# Shaping a minibinder against a Streptomyces ANTAR protein

We start with a helical minibinder of 81 residues, resting two of its helices against an ANTAR domain-containing protein from Streptomyces.

The target: MSPSSPDPHTQSPAVSVDELVAELERVRAENRQLRQALASHAVIDQAIGVLTVLGRISPDDGFTVLREISQHTNIKLSAVAEHVLKYAQGAALPDVLLEEVRSALTRHTGGDRPL

The starting design: SLEEIYAMFYKEPRFSRNFYLGQIILLRALGVDVEEIHRALERAFEELERRGADERAKFRAALKIFFEFVERRLRELARAR

Structure prediction before any mutation:
Amino acid sequence: MSPSSPDPHTQSPAVSVDELVAELERVRAENRQLRQALASHAVIDQAIGVLTVLGRISPDDGFTVLREISQHTNIKLSAVAEHVLKYAQGAALPDVLLEEVRSALTRHTGGDRPL
Amino acid sequence: SLEEIYAMFYKEPRFSRNFYLGQIILLRALGVDVEEIHRALERAFEELERRGADERAKFRAALKIFFEFVERRLRELARAR
Repeated sequence: MSPSSPDPHTQSPAVSVDELVAELERVRAENRQLRQALASHAVIDQAIGVLTVLGRISPDDGFTVLREISQHTNIKLSAVAEHVLKYAQGAALPDVLLEEVRSALTRHTGGDRPL
Repeated sequence: SLEEIYAMFYKEPRFSRNFYLGQIILLRALGVDVEEIHRALERAFEELERRGADERAKFRAALKIFFEFVERRLRELARAR
């Protein structure tokens, strides 16, 4: 009987170093894309948080409000979110966006009055 | 501190940590003392934990606290103008 066999998961490589490097770069590119998608989602979630407390709206309505603002202004959702975050930190909103933010919050506030 | 507040929300299942960060960013920009927020959250969470309340009750209490700080601060700013 042979004293031992190689681990069945240890294989003689048929893959060149160049092929391994190419695969590594593909995985790294995919990781960069995933991280950028997560960062974009982070901005949207932060803007929802801002609108929720600024407008005293239900957290469940926050995405709907952000989407309505995007649709009515024809500005991309992520760009609206960036504007809202900068506004929360003291930057001005473009006039058209400011007016729609006020209007959307009024539509979704508990029905009594704008905040 | 911000790190301490952030840790209080580590296990919240409904909303990402970024949802809460957006609210804290707004409150800081309005001039609310972060330590005052932290103390208010600590008092509320300690009471809820003694009563055996779940994480959703903590979420609602935190949201109410944030609403109250924003409302108070906006009234202060309006009077100062």

Binder helix 2 lies along a largely nonpolar strip of the target, from I48 to L54, and makes hydrogen bonds to target D45 and Q46 beside it. Helix 4 covers target T52, V53, R56 and P59. Every structure and outcome here is computed from models of the interface, and none is measured.

## 1. F67Y

Let's begin on helix 4, where F67 rests against target T52, V53 and R56. Swapping it for tyrosine gives a predicted gain. The ring keeps those neighbours and adds hydrogen bonds to target R56 and the backbone of I57, which probably explains the benefit. This becomes the running best.

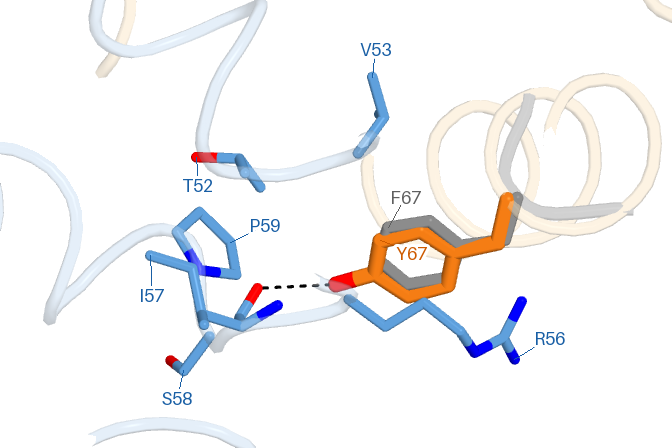
F67Y, with the old side chain gray, the new one orange, and target T52, V53, R56 and I57 among the blue residues. Each close-up shows one of several predicted models, with close polar atoms joined by dashes; the text follows the consensus of the predictions, so the two can differ.

## 2. F19V

On helix 2, F19 spans target I48, G49, T52 and P59. Valine here is predicted to be deleterious. It touches only target D45, and seems too small to cover the ring's patch. We keep F19.

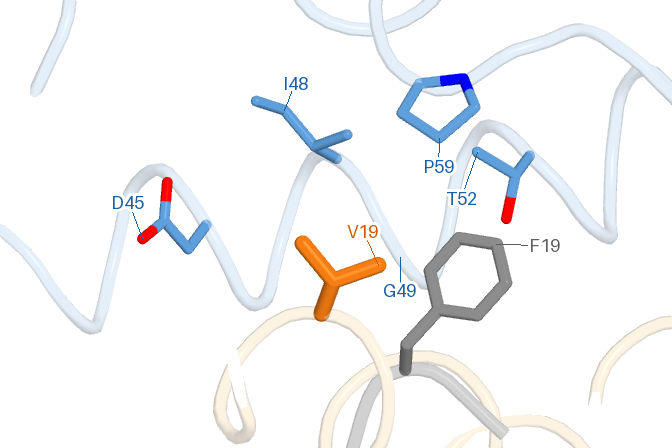
F19V beside target D45, I48, G49, T52 and P59.

## 3. F15V, F19K and L63N

This design changes F19 along with F15 on helix 2 and L63 on helix 4, all of which touch target P59. The predicted loss is large, and no reliable pose emerges. Stripping so much nonpolar surface may be responsible, though we cannot single out one swap.

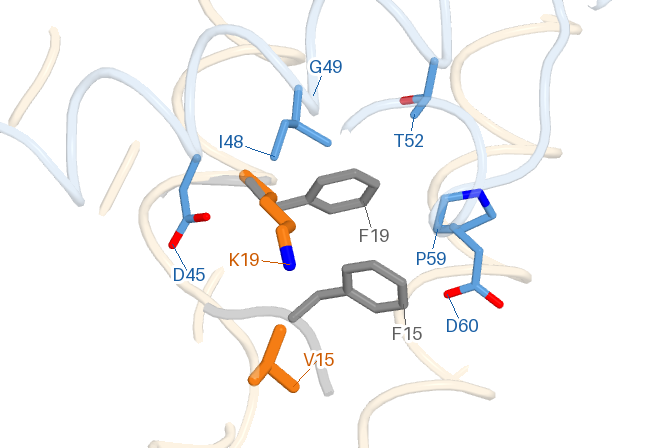
F19K and F15V near target I48, G49, T52 and P59.

## 4. Q23N, L26F and L74F

On helix 2, Q23 meets target G49 and V53, and L26 meets target V50, L54 and A88. On helix 4, L74 grazes target L54. Together, the swaps are predicted to be strongly deleterious. Each position keeps its neighbours, and N23 bonds to the target's G49 backbone, but S16 loses its bond to target D45 and Y67 leaves target T52. The contacts don't identify a culprit.

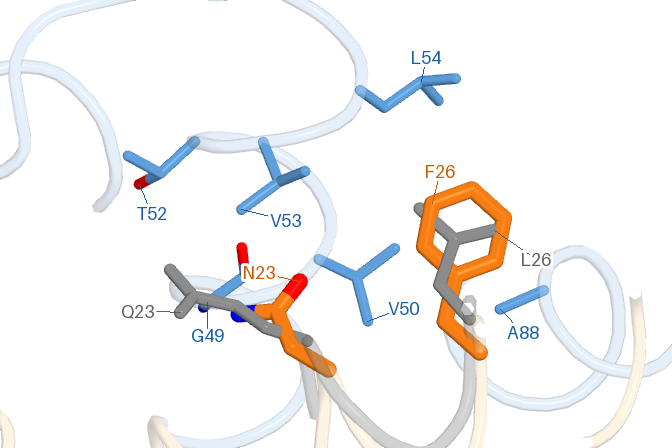
L26F and Q23N near target G49, V50, V53, L54 and A88.

## 5. Q23M

Now Q23 alone, over target G49 and V53, becomes methionine. We see a large predicted loss, with no dependable placement of the binder. The side chains are similar in length, so the polar amide may be what matters.

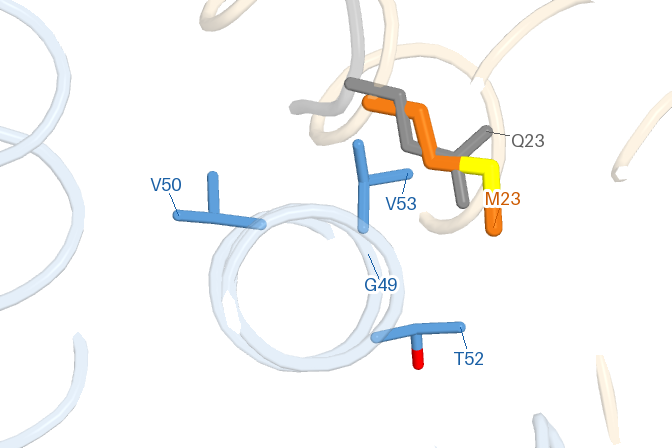
Q23M beside target G49, V50, T52 and V53.

## 6. L74V

What about shortening L74, which only brushes target L54? The result is a predicted loss. Valine makes no lasting contact, so even that light touch may be useful.

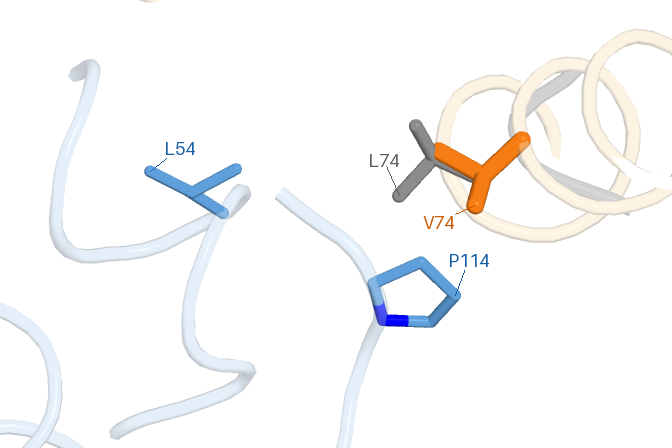
L74V with target L54 and P114.

## 7. F15G

Here F15, lying against target P59, loses its whole side chain. This is predicted to be highly deleterious. Glycine only skims target D45, and S16's bond to that residue disappears. Losing the ring and loosening the helix could both contribute.

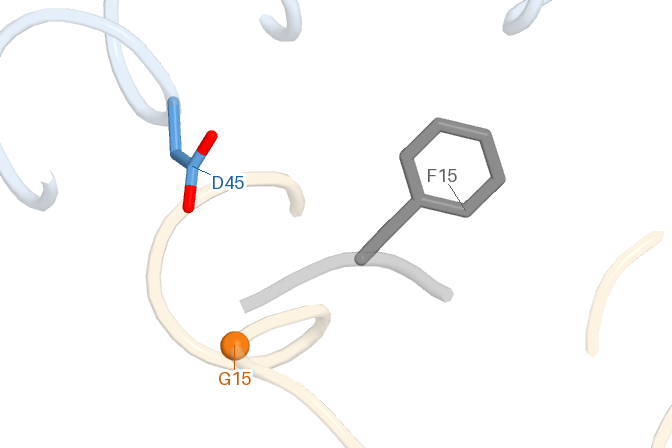
F15G near target D45, with the old binder laid onto the new pose.

## 8. Y67W

We return to Y67, which contacts target T52, V53 and R56 and bonds to the I57 backbone. Tryptophan brings a predicted loss. It bonds to the target's T52 backbone instead, suggesting that the link to I57 is worth more than a bigger ring.

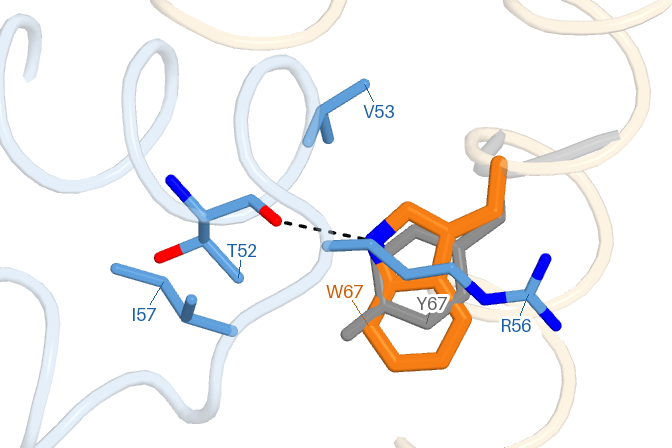
Y67W near target T52, V53, R56 and I57, with the old binder laid onto the new pose.

## 9. M8A, Q23M and Y67W

M8, on helix 1, has no regular target partner. Its swap joins those of Q23, over target G49 and V53, and Y67, bonded to target I57. A large predicted loss follows. A8 stays out of contact, M23 keeps glutamine's neighbours, and W67 again misses target I57. The latter two swaps each lose alone, so we learn little about M8A.

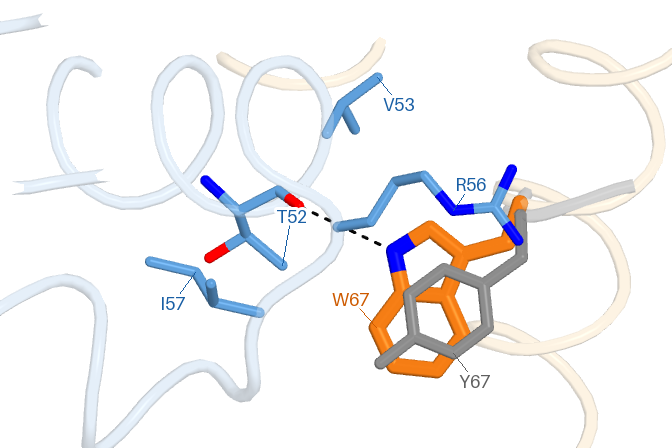
Y67W beside target T52, V53, R56 and I57, with the old binder overlaid on the new pose.

## 10. Y67R

The running best still carries only F67Y. That tyrosine, next to target R56 and bonded to I57, now becomes arginine. The predicted gain is large. R67 bonds to the target backbone at both T52 and I57, and this double grip apparently outweighs the like charge of target R56. We carry R67 forward.

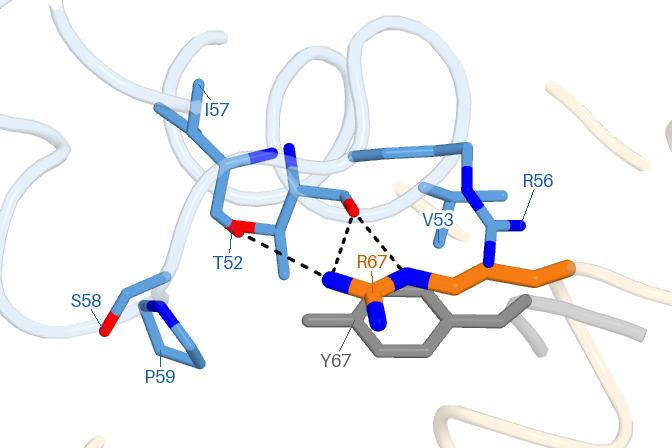
Y67R beside target T52, V53, R56 and I57.

## 11. F19V

In the new running best, F19 covers target I48, G49 and T52. Swapping in valine is predicted to be strongly deleterious. V19 reaches target D45 and G49, while binder R14 loses its salt bridge to target D60. Reduced coverage is again a plausible cause.

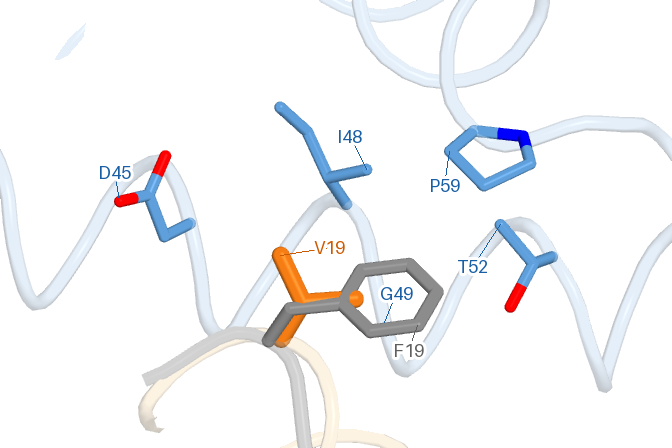
F19V with target D45, I48, G49 and T52.

## 12. Q23M

Q23 now bonds to the target's G49 backbone as well as touching V53. Methionine produces a large predicted loss. It fits against target G49, T52 and V53 but cannot donate that hydrogen bond, which again points to the amide.

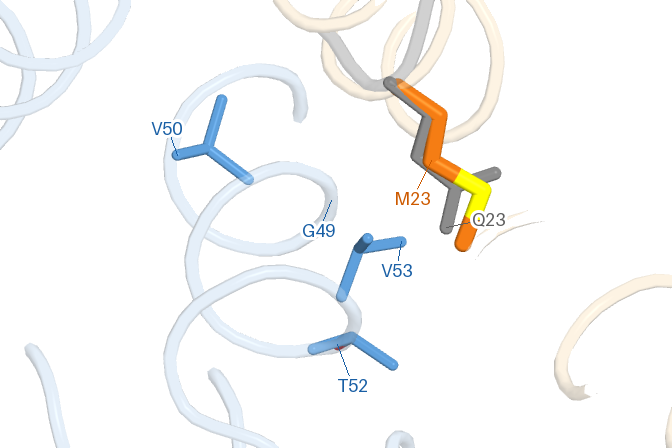
Q23M with target G49, V50, T52 and V53.

## 13. L63V

L63 sits against target T52 and P59. Trimming it to valine is predicted to be highly deleterious. V63 scarcely reaches target T52, and L26 loses target V53, so leucine's length probably helps close the interface.

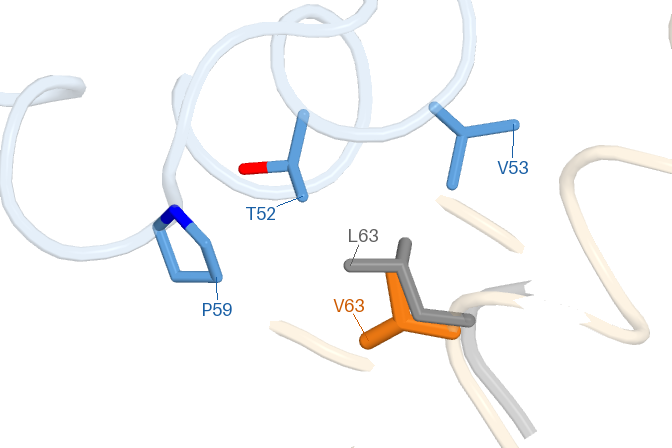
L63V beside target T52, V53 and P59.

## 14. I5L, F19V and V70Y

I5, on helix 1, has no consistent target contact; F19 covers target I48, G49 and T52; and V70, on helix 4, touches target V53. The combination is predicted to be beneficial and becomes the running best.

Y70 extends across target V53 and L54, V19 meets target D45 and G49, and L5 stays out of contact. F15 shifts to target D45, and Q23 bonds to target T52. Since F19V alone loses twice, the tyrosine's wider coverage may be compensating, but no design isolates it.

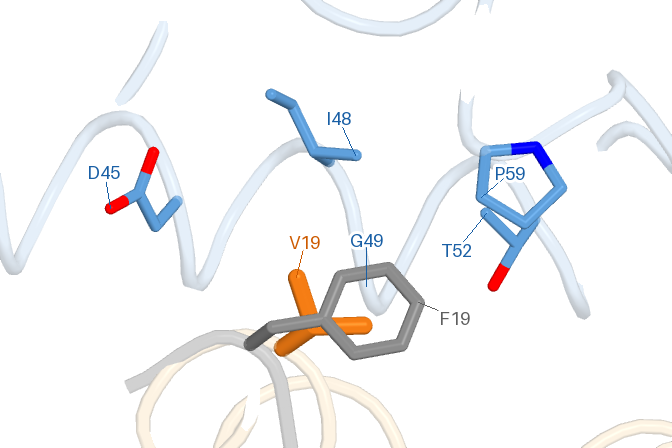
F19V near target D45, I48, G49 and T52.

## 15. Y70R

We try arginine in place of Y70, over target V53 and L54. This gives a large predicted loss. R70 bonds to both residues' backbones but approaches the positive target R56. The pose shifts, and R67 loses its bond to target T52. Repulsion and lost nonpolar contact may outweigh the new bonds.

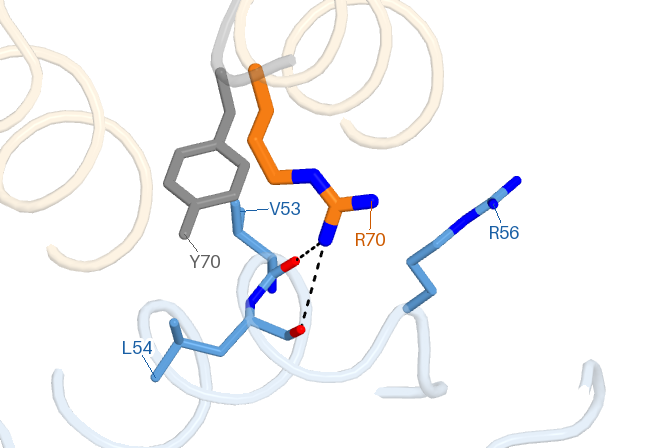
Y70R beside target V53, L54 and R56.

## 16. F9Y, F15G and Q23N

F9, on helix 1, makes no sustained contact, while F15 touches target D45 and Q23 bonds to target T52. Changing all three is predicted to be strongly deleterious, and the pose is uncertain. F15G's earlier loss makes it a suspect, though the other swaps may contribute.

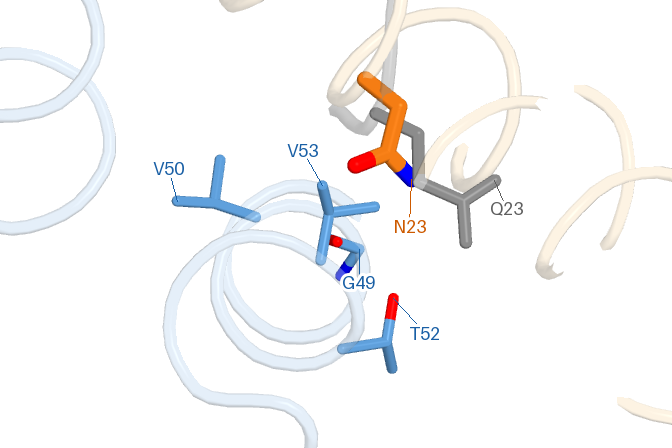
Q23N near target G49, V50, T52 and V53, with the variant laid onto the earlier design's pose.

## What this target wants

The overall best is design 14, a large predicted gain over the start, carrying I5L, F19V, F67R and V70Y.

Its sequence: SLEELYAMFYKEPRFSRNVYLGQIILLRALGVDVEEIHRALERAFEELERRGADERAKFRAALKIFREFYERRLRELARAR

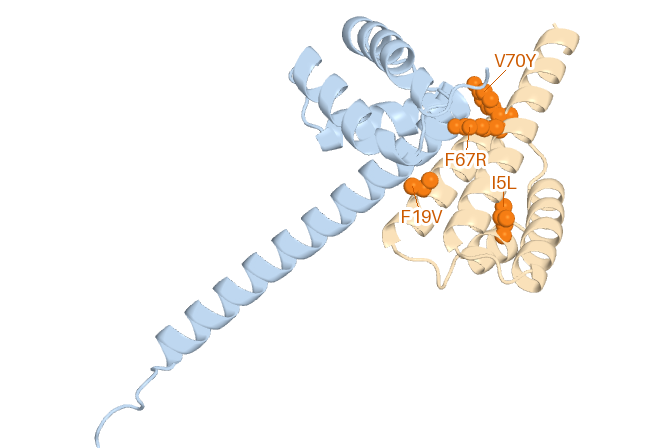
The whole final complex, with the target pale blue, the binder pale orange, and side chains that differ from the start as orange spheres.

The predictions favor nonpolar coverage secured by well-placed hydrogen bonds. On binder helix 2, that means phenylalanine at 15 and glutamine at 23, with N18 bonding to target Q46 and L26 covering target V50, V53, L54 and A88. Position 19 prefers phenylalanine to valine in single swaps; valine succeeds only alongside I5L and V70Y.

On helix 4, they favor leucine at 63 and 74, arginine at 67 to grip the target backbone at T52 and I57, and probably tyrosine at 70. Modelled salt bridges join binder R56 to target D60, and binder E71 to target R56.

They argue against glycine at 15, methionine at 23, shortening L63 or L74, and tryptophan at 67. Arginine depends on placement: near the same positive target residue, it brings a large predicted gain at 67 and a large predicted loss at 70.